# Fitting a nanobody to a helix and strand on a YcfA family protein

Where a helix lies beside a beta strand, a binder faces two kinds of chemistry at once. On this bacterial YcfA family protein, nonpolar side chains sit among amides, positive charges and backbone groups. Covering the nonpolar surface is generally favourable, but each polar group buried along with it gives up water and needs a new partner.

The target sequence is: MSKWTATKAKYVLAALLQIGWNIKRQSGSHRILSRSNWPDYVFAFHDNEEIGPRMLARIAKHTGLRPEDL

The binder is a nanobody (VHH), which starts as: QVQLQESGGGLVQAGGSLRLSCAASGTILSINLVGWYRQAPGKERELVASINDKGDTYYADSVKGRFTISRDNAKNTVYLQMNSLKPEDTAVYYCAVIYRRGGRGGGVRLYWGQGTQVTVSS

Predicted structure:
């Protein structure tokens, strides 16, 4: 039942770091994120890019992000 | 606004030690996660070590056993003790902090320091 609200990539990134992801490497707008017991995730969004609800749901599937983390 | 002041960088011979500091200033703030990152010439910026508000730490494999991150909550300061330094540790080291803004709709924010140069000569 969770509803995602469009959110700027920089805030999504900060939330991912808060829940336990780390920036393993960063080149420009491409960030490789790592977390223990999760496969690496490529977060390739510009900081001010808005990420819509469908993409947020896909990010959540791969990262464990929840709407309340935003 | 959160303001970050990094210090402790410099030139050191291989095998030597340095201690980096990252002090957050401004109003009273709760810092949820602090990370030290480094970027060598021609390389991507990479995470070196981090510590969260519960004291859990992370270290990159390249620095395990040599670097220690610690946090002084009373001084709102995070330290990176770097021992047994090698020439490949040469880089600009950046502090990054995450804190949750207060109030409705706050969420978490990420702030970067300006960096401090660490140079390890052979």
């Amino acid at each position: 039942m969770s509803k995602w609200t469009a959110t700027k990539a920089k805030y999504v990134l900060a939330a991912l770091l808060q829940i336990g992801w780390n920036i393993k490497r960063q080149s420009g707008s491409h960030r490789i994120l790592s977390r223990s017991n999760w496969p690496d995730y490529v977060f390739a969004f510009h900081d001010n890019e808005e990420i819509g609800p469908r993409m947020l749901a896909r990010i959540a599937k791969h990262t464990g992000l929840r709407p309340e983390d935003l | 606004q959160v303001q970050l002041q990094e210090s402790g960088g410099g030139l050191v011979q291989a095998g030597g030690s340095l201690r980096l500091s990252c002090a957050a200033s401004g109003t009273i703030l709760s810092i949820n996660l602090v990370g030290w990152y480094r970027q060598a010439p021609g390389k991507e910026r990479e995470l070196v070590a981090s510590i969260n508000d519960k004291g859990d730490t992370y270290y990159a494999d390249s620095v395990k056993g040599r670097f220690t991150i610690s946090r002084d909550n009373a001084k709102n300061t995070v330290y990176l003790q770097m021992n047994s330094l090698k020439p490949e540790d040469t880089a600009v080291y950046y502090c990054a902090v995450i804190y949750r803004r207060g109030g409705r709709g706050g969420g978490v924010r990420l702030y970067w320091g300006q960096g401090t140069q660490v140079t390890v000569s052979s």

Residues are numbered sequentially along each chain, not by an antibody scheme. Every structure here, and every verdict on binding, is computed rather than measured.

Each trial makes one or two replacements in the baseline, the best design so far. The replacements fall in the nanobody's three binding loops, CDR1, CDR2 and CDR3. The starting design cannot be placed reliably on the target, so at first there are no contacts to reason from.

## The three binding loops

Trial 1. Does the Gly106Ile variant represent an improvement in binding?

Result: No, predicted binding is about the same. This CDR3 position trades flexible glycine for a branched hydrocarbon, but neither version settles into a dependable pose. Glycine stays.

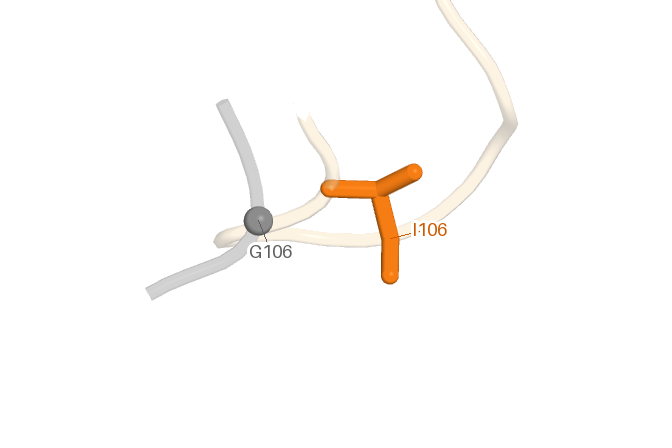
Gly106Ile, with no target residue near enough to draw; close-ups show the old side chain in gray, the new one in orange and any target residues in blue. In every panel, a dashed line is a polar contact in that particular model; some don't hold up in repeat predictions, and the text doesn't count them.

Trial 2. If Ser50Tyr + Leu110Asn were made, would binding suffer?

Result: Yes, it is predicted to suffer. CDR2 gains a bulky ring, while CDR3 exchanges a nonpolar side chain for an amide. With no trustworthy pose before or after, contacts cannot explain the loss.

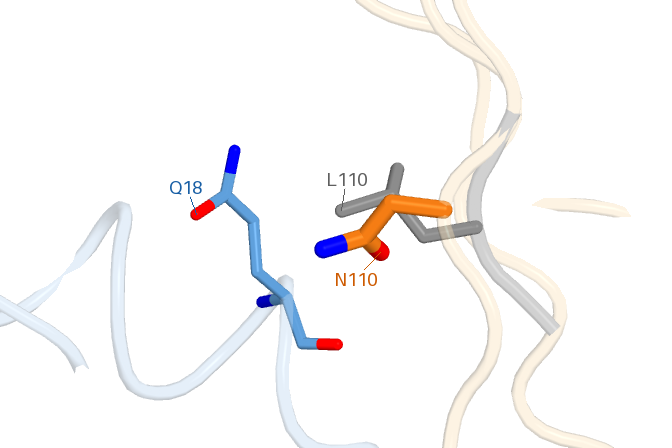
Leu110Asn near target Gln18, with the old binder laid onto the new pose.

Trial 3. How would you describe the impact of Ile98Pro on binding?

Result: Negative, according to the prediction. Proline restricts the backbone and removes a hydrogen bond donor, which might distort the base of CDR3. The binder's placement remains uncertain.

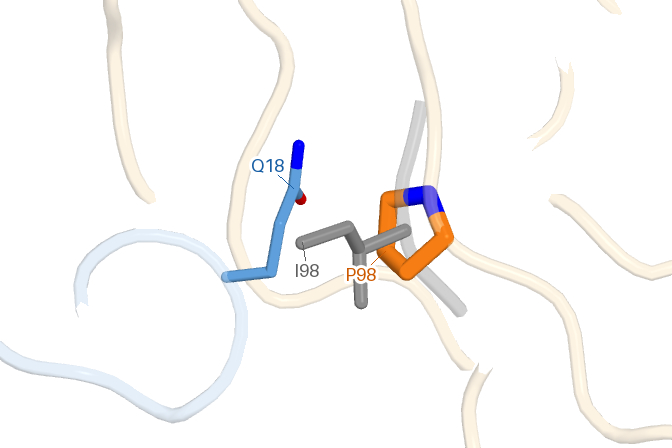
Ile98Pro near target Gln18, with the old binder superimposed on the new pose.

Trial 4. Does Leu33Tyr favour binding or disfavour it?

Result: Neither, the modelling suggests. A larger, aromatic side chain in CDR1 leaves the pose unresolved, and the starting design remains the baseline.

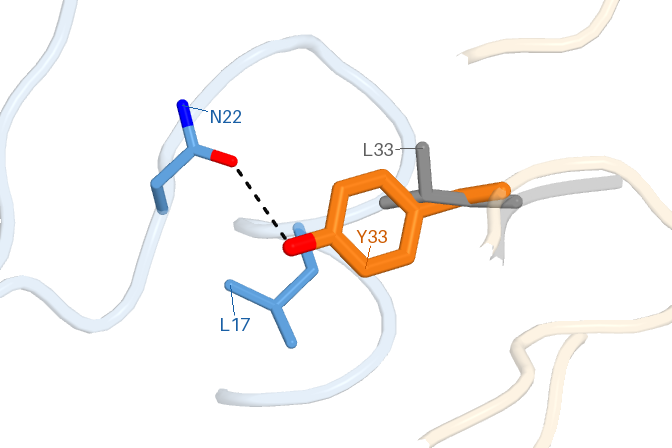
Leu33Tyr beside target Leu17 and Asn22.

Trial 5. Would you estimate that Leu33Ile + Tyr58His improves, impairs or maintains binding?

Result: It likely improves predicted binding, and a well-defined pose appears. Binder Ile33 rests against Gln18 of the target helix, while His58 in CDR2 just grazes Asn22 of the target strand.

Isoleucine branches closer to the backbone than leucine and may suit the helix surface better, but this trial cannot separate the two replacements. Both enter the baseline.

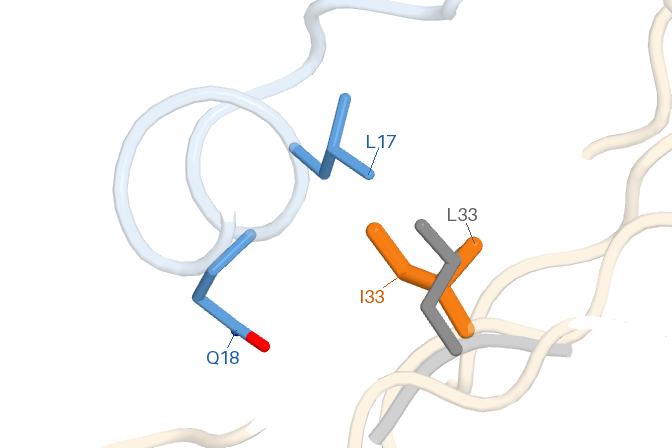
Leu33Ile beside target Leu17 and Gln18.

## The helix face and the start of the strand

Trial 6. Is Asn32Gly + Ile98Ala an improvement in binding?

Result: No, a predicted regression. In the baseline, binder Asn32 lies against target Gln18 and hydrogen bonds to it, and binder Ile98 covers target Leu17 and Gln18. The variant has no reliable pose, plausibly because trimming these side chains removes the atoms that made those contacts.

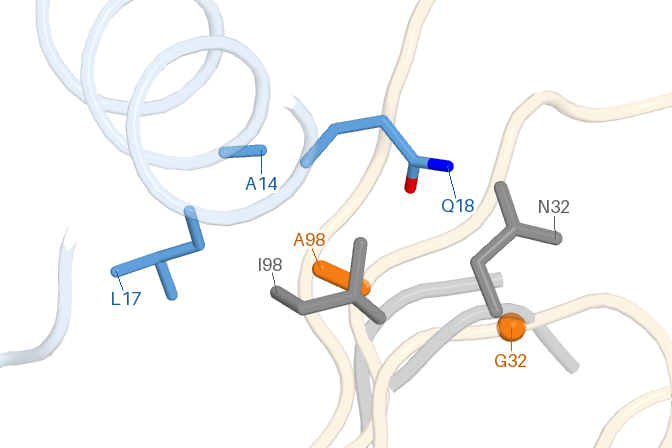
Asn32Gly + Ile98Ala with target Ala14, Leu17 and Gln18.

Trial 7. Would binding suffer with Ile33Asp + Val108Leu?

Result: Yes, modelled binding suffers. Beforehand, binder Ile33 meets target Gln18, and binder Val108 sits over target Ala14, Ala15 and Gln18. Afterwards the placement is uncertain. Burying aspartate's charge could be costly, or the longer leucine could crowd the helix.

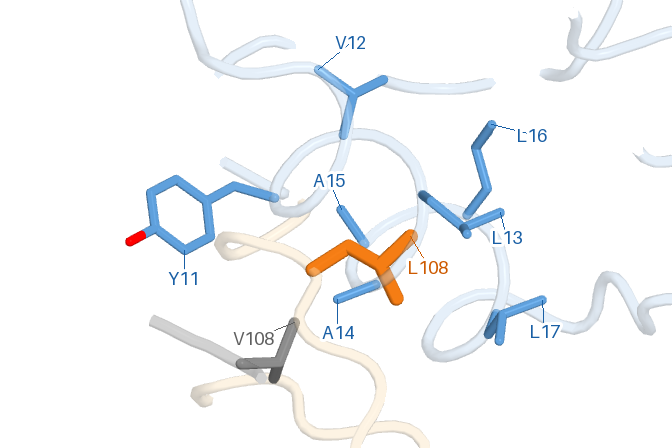
Val108Leu laid onto the earlier pose, beside the target stretch from Tyr11 to Leu17.

Trial 8. What is the impact of Ile33Pro + Ser50Arg on binding?

Result: Strongly negative in the prediction. The defined pose is lost, and with it the contact of binder Ile33 with target Gln18 and the light touch of binder Ser50 on target Asn22. Proline may deform CDR1, while arginine brings bulk and positive charge toward a strand that already carries lysine and arginine.

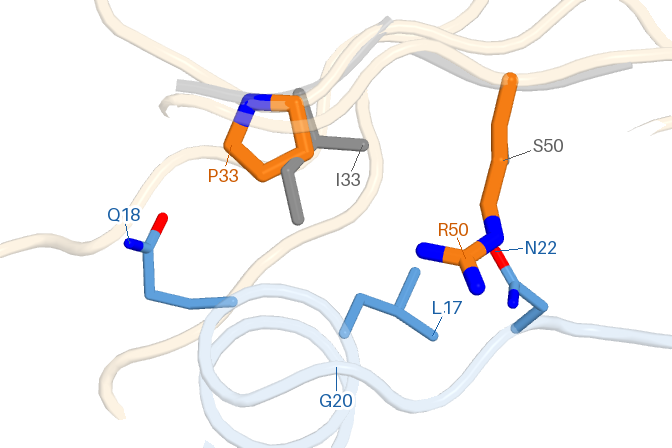
Ile33Pro + Ser50Arg laid onto the earlier pose, with target Leu17, Gln18, Gly20 and Asn22.

Trial 9. Does Ser50Val favour or disfavour binding?

Result: It heavily disfavours predicted binding. Binder Ser50 only brushes target Asn22, yet this replacement alone leaves the nanobody without a dependable pose.

So faint a contact does not by itself explain so large a loss. The position may have little spare room, or may need a hydroxyl beside the target's amide. Either reading is compatible with the tyrosine and arginine variants.

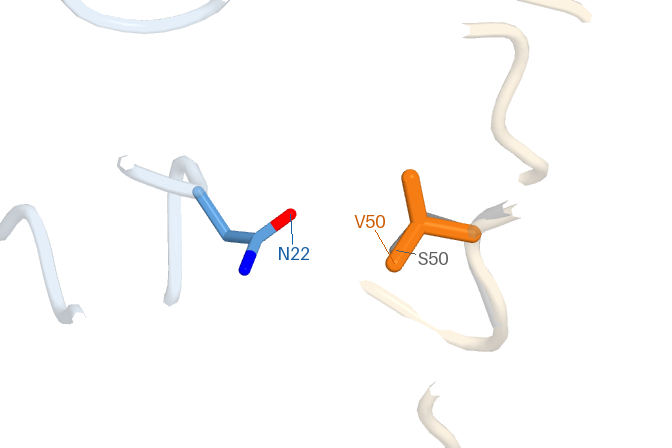
Ser50Val laid onto the earlier pose, next to target Asn22.

Trial 10. Is Ile33Asp + Ile98Asn likely to improve, impair or maintain binding?

Result: It is expected to impair binding severely. Between them, the two binder isoleucines cover target Leu17 and Gln18, and the variant cannot be placed with confidence. Aspartate and asparagine prefer water and are probably poor partners for this partly nonpolar patch, though their separate effects are unknown.

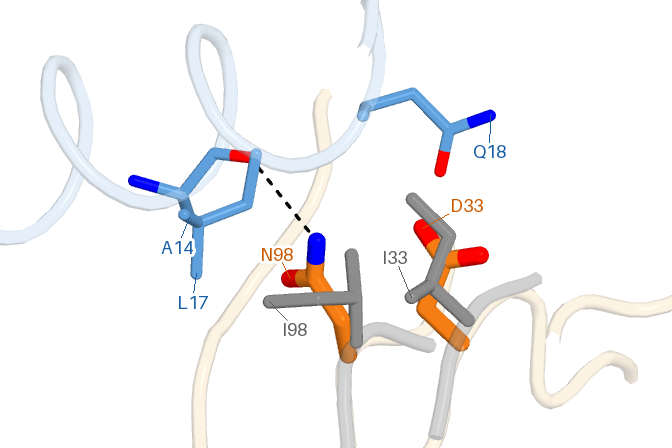
Ile33Asp + Ile98Asn with target Ala14, Leu17 and Gln18.

Trial 11. Does Val108Ile represent an improvement in binding?

Result: No, computed binding is neither clearly better nor worse. Binder Val108 contacts target Ala14, Ala15 and Gln18, and isoleucine keeps Ala14 and Gln18. The similar branched shape seems tolerated, with no evident benefit from the extra carbon. Valine stays.

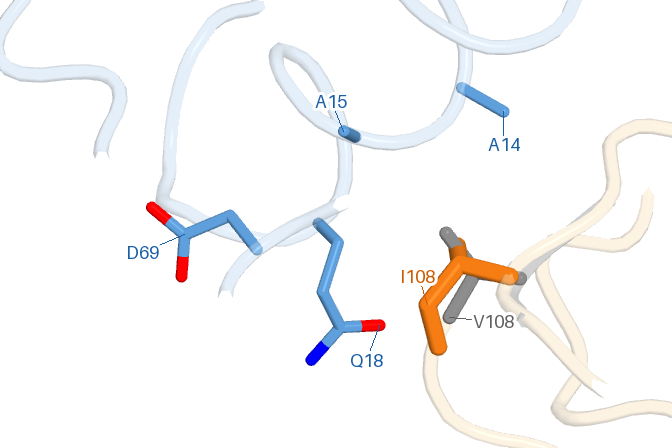
Val108Ile with target Ala14, Ala15, Gln18 and Asp69.

Trial 12. If Ser50Leu + Val108Ala were made, would binding suffer?

Result: Yes, the predicted loss is large. The binder gains bulk beside target Asn22 and loses reach toward target Ala14, Ala15 and Gln18, and no reliable pose remains. Given Ser50Val, the leucine could be enough to explain this, so the cost of alanine at 108 is unclear.

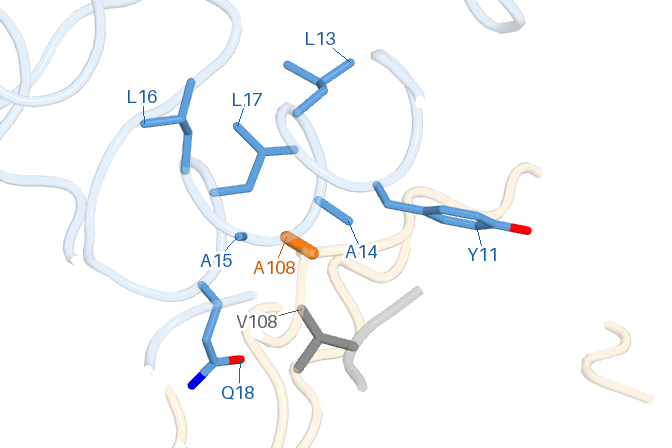
Val108Ala laid onto the earlier pose, facing target helix residues including Ala14, Ala15 and Gln18.

## Across the helix, strands and loop

Trial 13. How would you describe the effect of Ile33Met + Leu110Met?

Result: Negligible for predicted binding, although the pose shifts. Binder residue 33 leaves target Gln18 for glancing contacts with Leu17, Trp21 and Asn22. Binder residue 110 leaves target Leu13, Ala14 and Leu17 and only skims Ile23.

Elsewhere, binder Asn32 loses its hold on target Gln18, and binder Tyr37 its packing against target Ile23. In exchange, binder Glu46, Leu47 and His58 settle against target Arg25, Lys24 and Asn22, respectively. Gains and losses appear to cancel, and the baseline is unchanged.

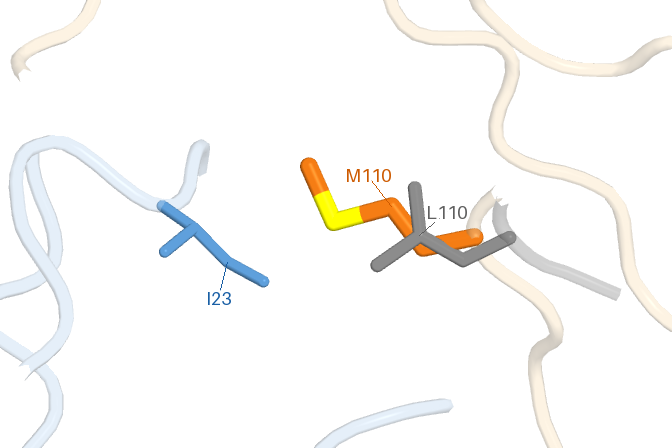
Leu110Met near target Ile23, with the old binder laid onto the new pose.

Trial 14. Does Ile31Arg favour binding or disfavour it?

Result: It strongly favours predicted binding. Neither side chain at this CDR1 position makes a lasting contact with the target, but the pose moves. Binder Asn32 and Ile33 release target Gln18, and Ile33 shifts onto target Leu17, a good nonpolar match. Binder framework residues Glu46 and Leu47 now lie against target Arg25 and Lys24.

The benefit appears indirect. Arginine may suit a water-facing position better than isoleucine, or may reshape the loop, but the contacts do not reveal the cause. Arg31 joins the baseline.

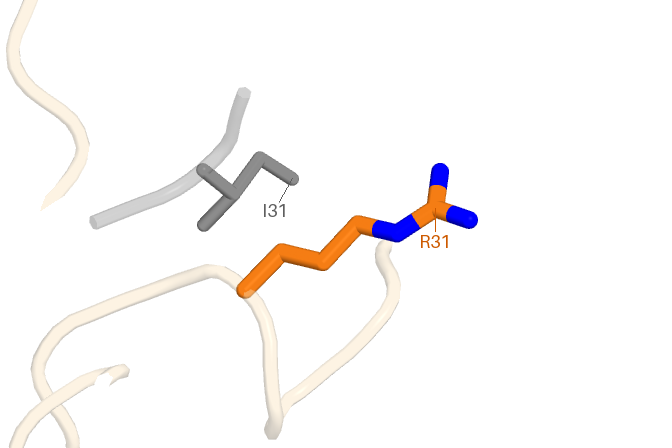
Ile31Arg, with no target residue close enough to be shown.

Trial 15. Would you expect His58Tyr to improve, impair or maintain binding?

Result: It likely maintains computed binding. Binder His58 now nestles against target Asn22, Ser34 and Arg35 and hydrogen bonds to Ser34 and Ser36. Tyrosine keeps the packing with Asn22 and Arg35 and the bond to Ser34, so either polar ring seems adequate and the Ser36 bond looks dispensable.

This reversal hints that Leu33Ile mattered more in trial 5, although the pose has changed since then. Histidine stays.

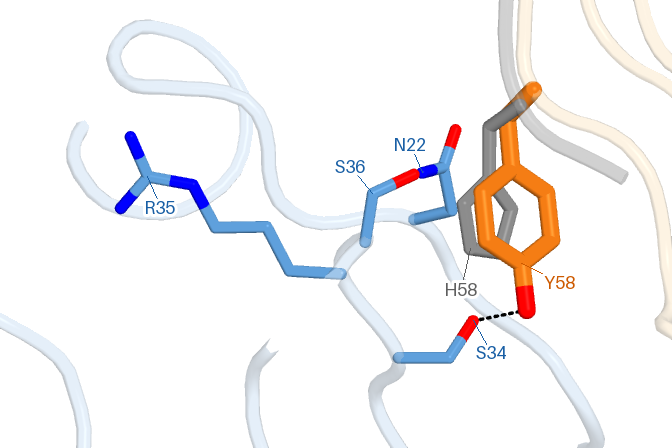
His58Tyr with target Asn22, Ser34, Arg35 and Ser36.

Trial 16. Does the Arg100Ala + Leu110Met variant represent an improvement in binding?

Result: Yes, a large predicted improvement. Binder Arg100 lies against target Leu17 and Gln18 and hydrogen bonds to Gln18. Alanine instead fits against Ala14 and Leu17, with a backbone hydrogen bond to Gln18. At binder position 110, leucine's packing against target Ile23 gives way to methionine's light contact with Ile23 and Gln26.

A methyl group may let CDR3 approach the nonpolar helix face without burying a charge. That makes alanine a plausible contributor, but neither replacement is tested alone. Both are kept.

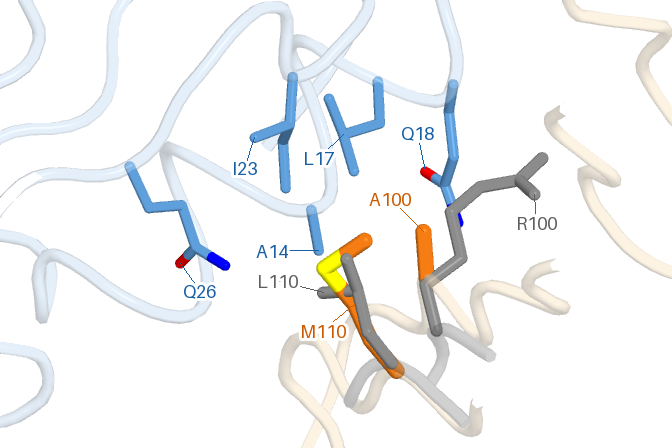
Arg100Ala + Leu110Met with target Ala14, Leu17, Gln18, Ile23 and Gln26.

## The whole interface

The best design carries Ile31Arg + Leu33Ile + Tyr58His + Arg100Ala + Leu110Met. It has a confidently modelled interface and is predicted to bind far better than the start.

Its sequence is: QVQLQESGGGLVQAGGSLRLSCAASGTILSRNIVGWYRQAPGKERELVASINDKGDTHYADSVKGRFTISRDNAKNTVYLQMNSLKPEDTAVYYCAVIYARGGRGGGVRMYWGQGTQVTVSS

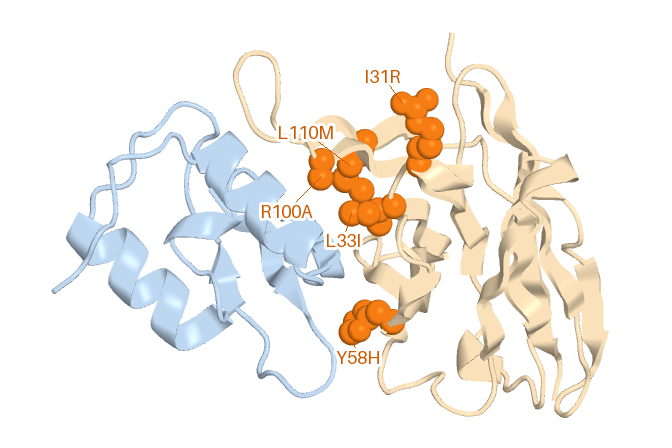
The final complex, with the target in pale blue, the binder in pale orange and side chains that differ from the start as orange spheres.

Against the target helix, the predictions favour compact nonpolar side chains. Binder Ile33, Ala100 and Val108 converge on target Leu17, with Ala100 and Val108 also covering target Ala14, and Val108 reaching target Leu13. Isoleucine is tolerated at 108, at least in the earlier pose.

Along the target strands and loop, they favour polar partners: a small serine at binder position 50, hydrogen bonded to target Asn22, and histidine or tyrosine at 58, bonded to target Ser34. The unchanged framework also takes part. Binder Tyr37 hydrogen bonds to the backbone of target Ile23, binder Leu47 pairs backbone to backbone with target Lys24, and binder Glu44 forms a salt bridge with target Arg25, against which binder Glu46 also rests. Away from direct contact, arginine is preferred to isoleucine at binder position 31.

The clearest thing to avoid is a larger side chain at binder position 50, since every variant with one has weaker predicted binding. The predictions also discourage proline at 98 and, on the evidence of paired replacements only, aspartate or proline at 33 and alanine or asparagine at 98.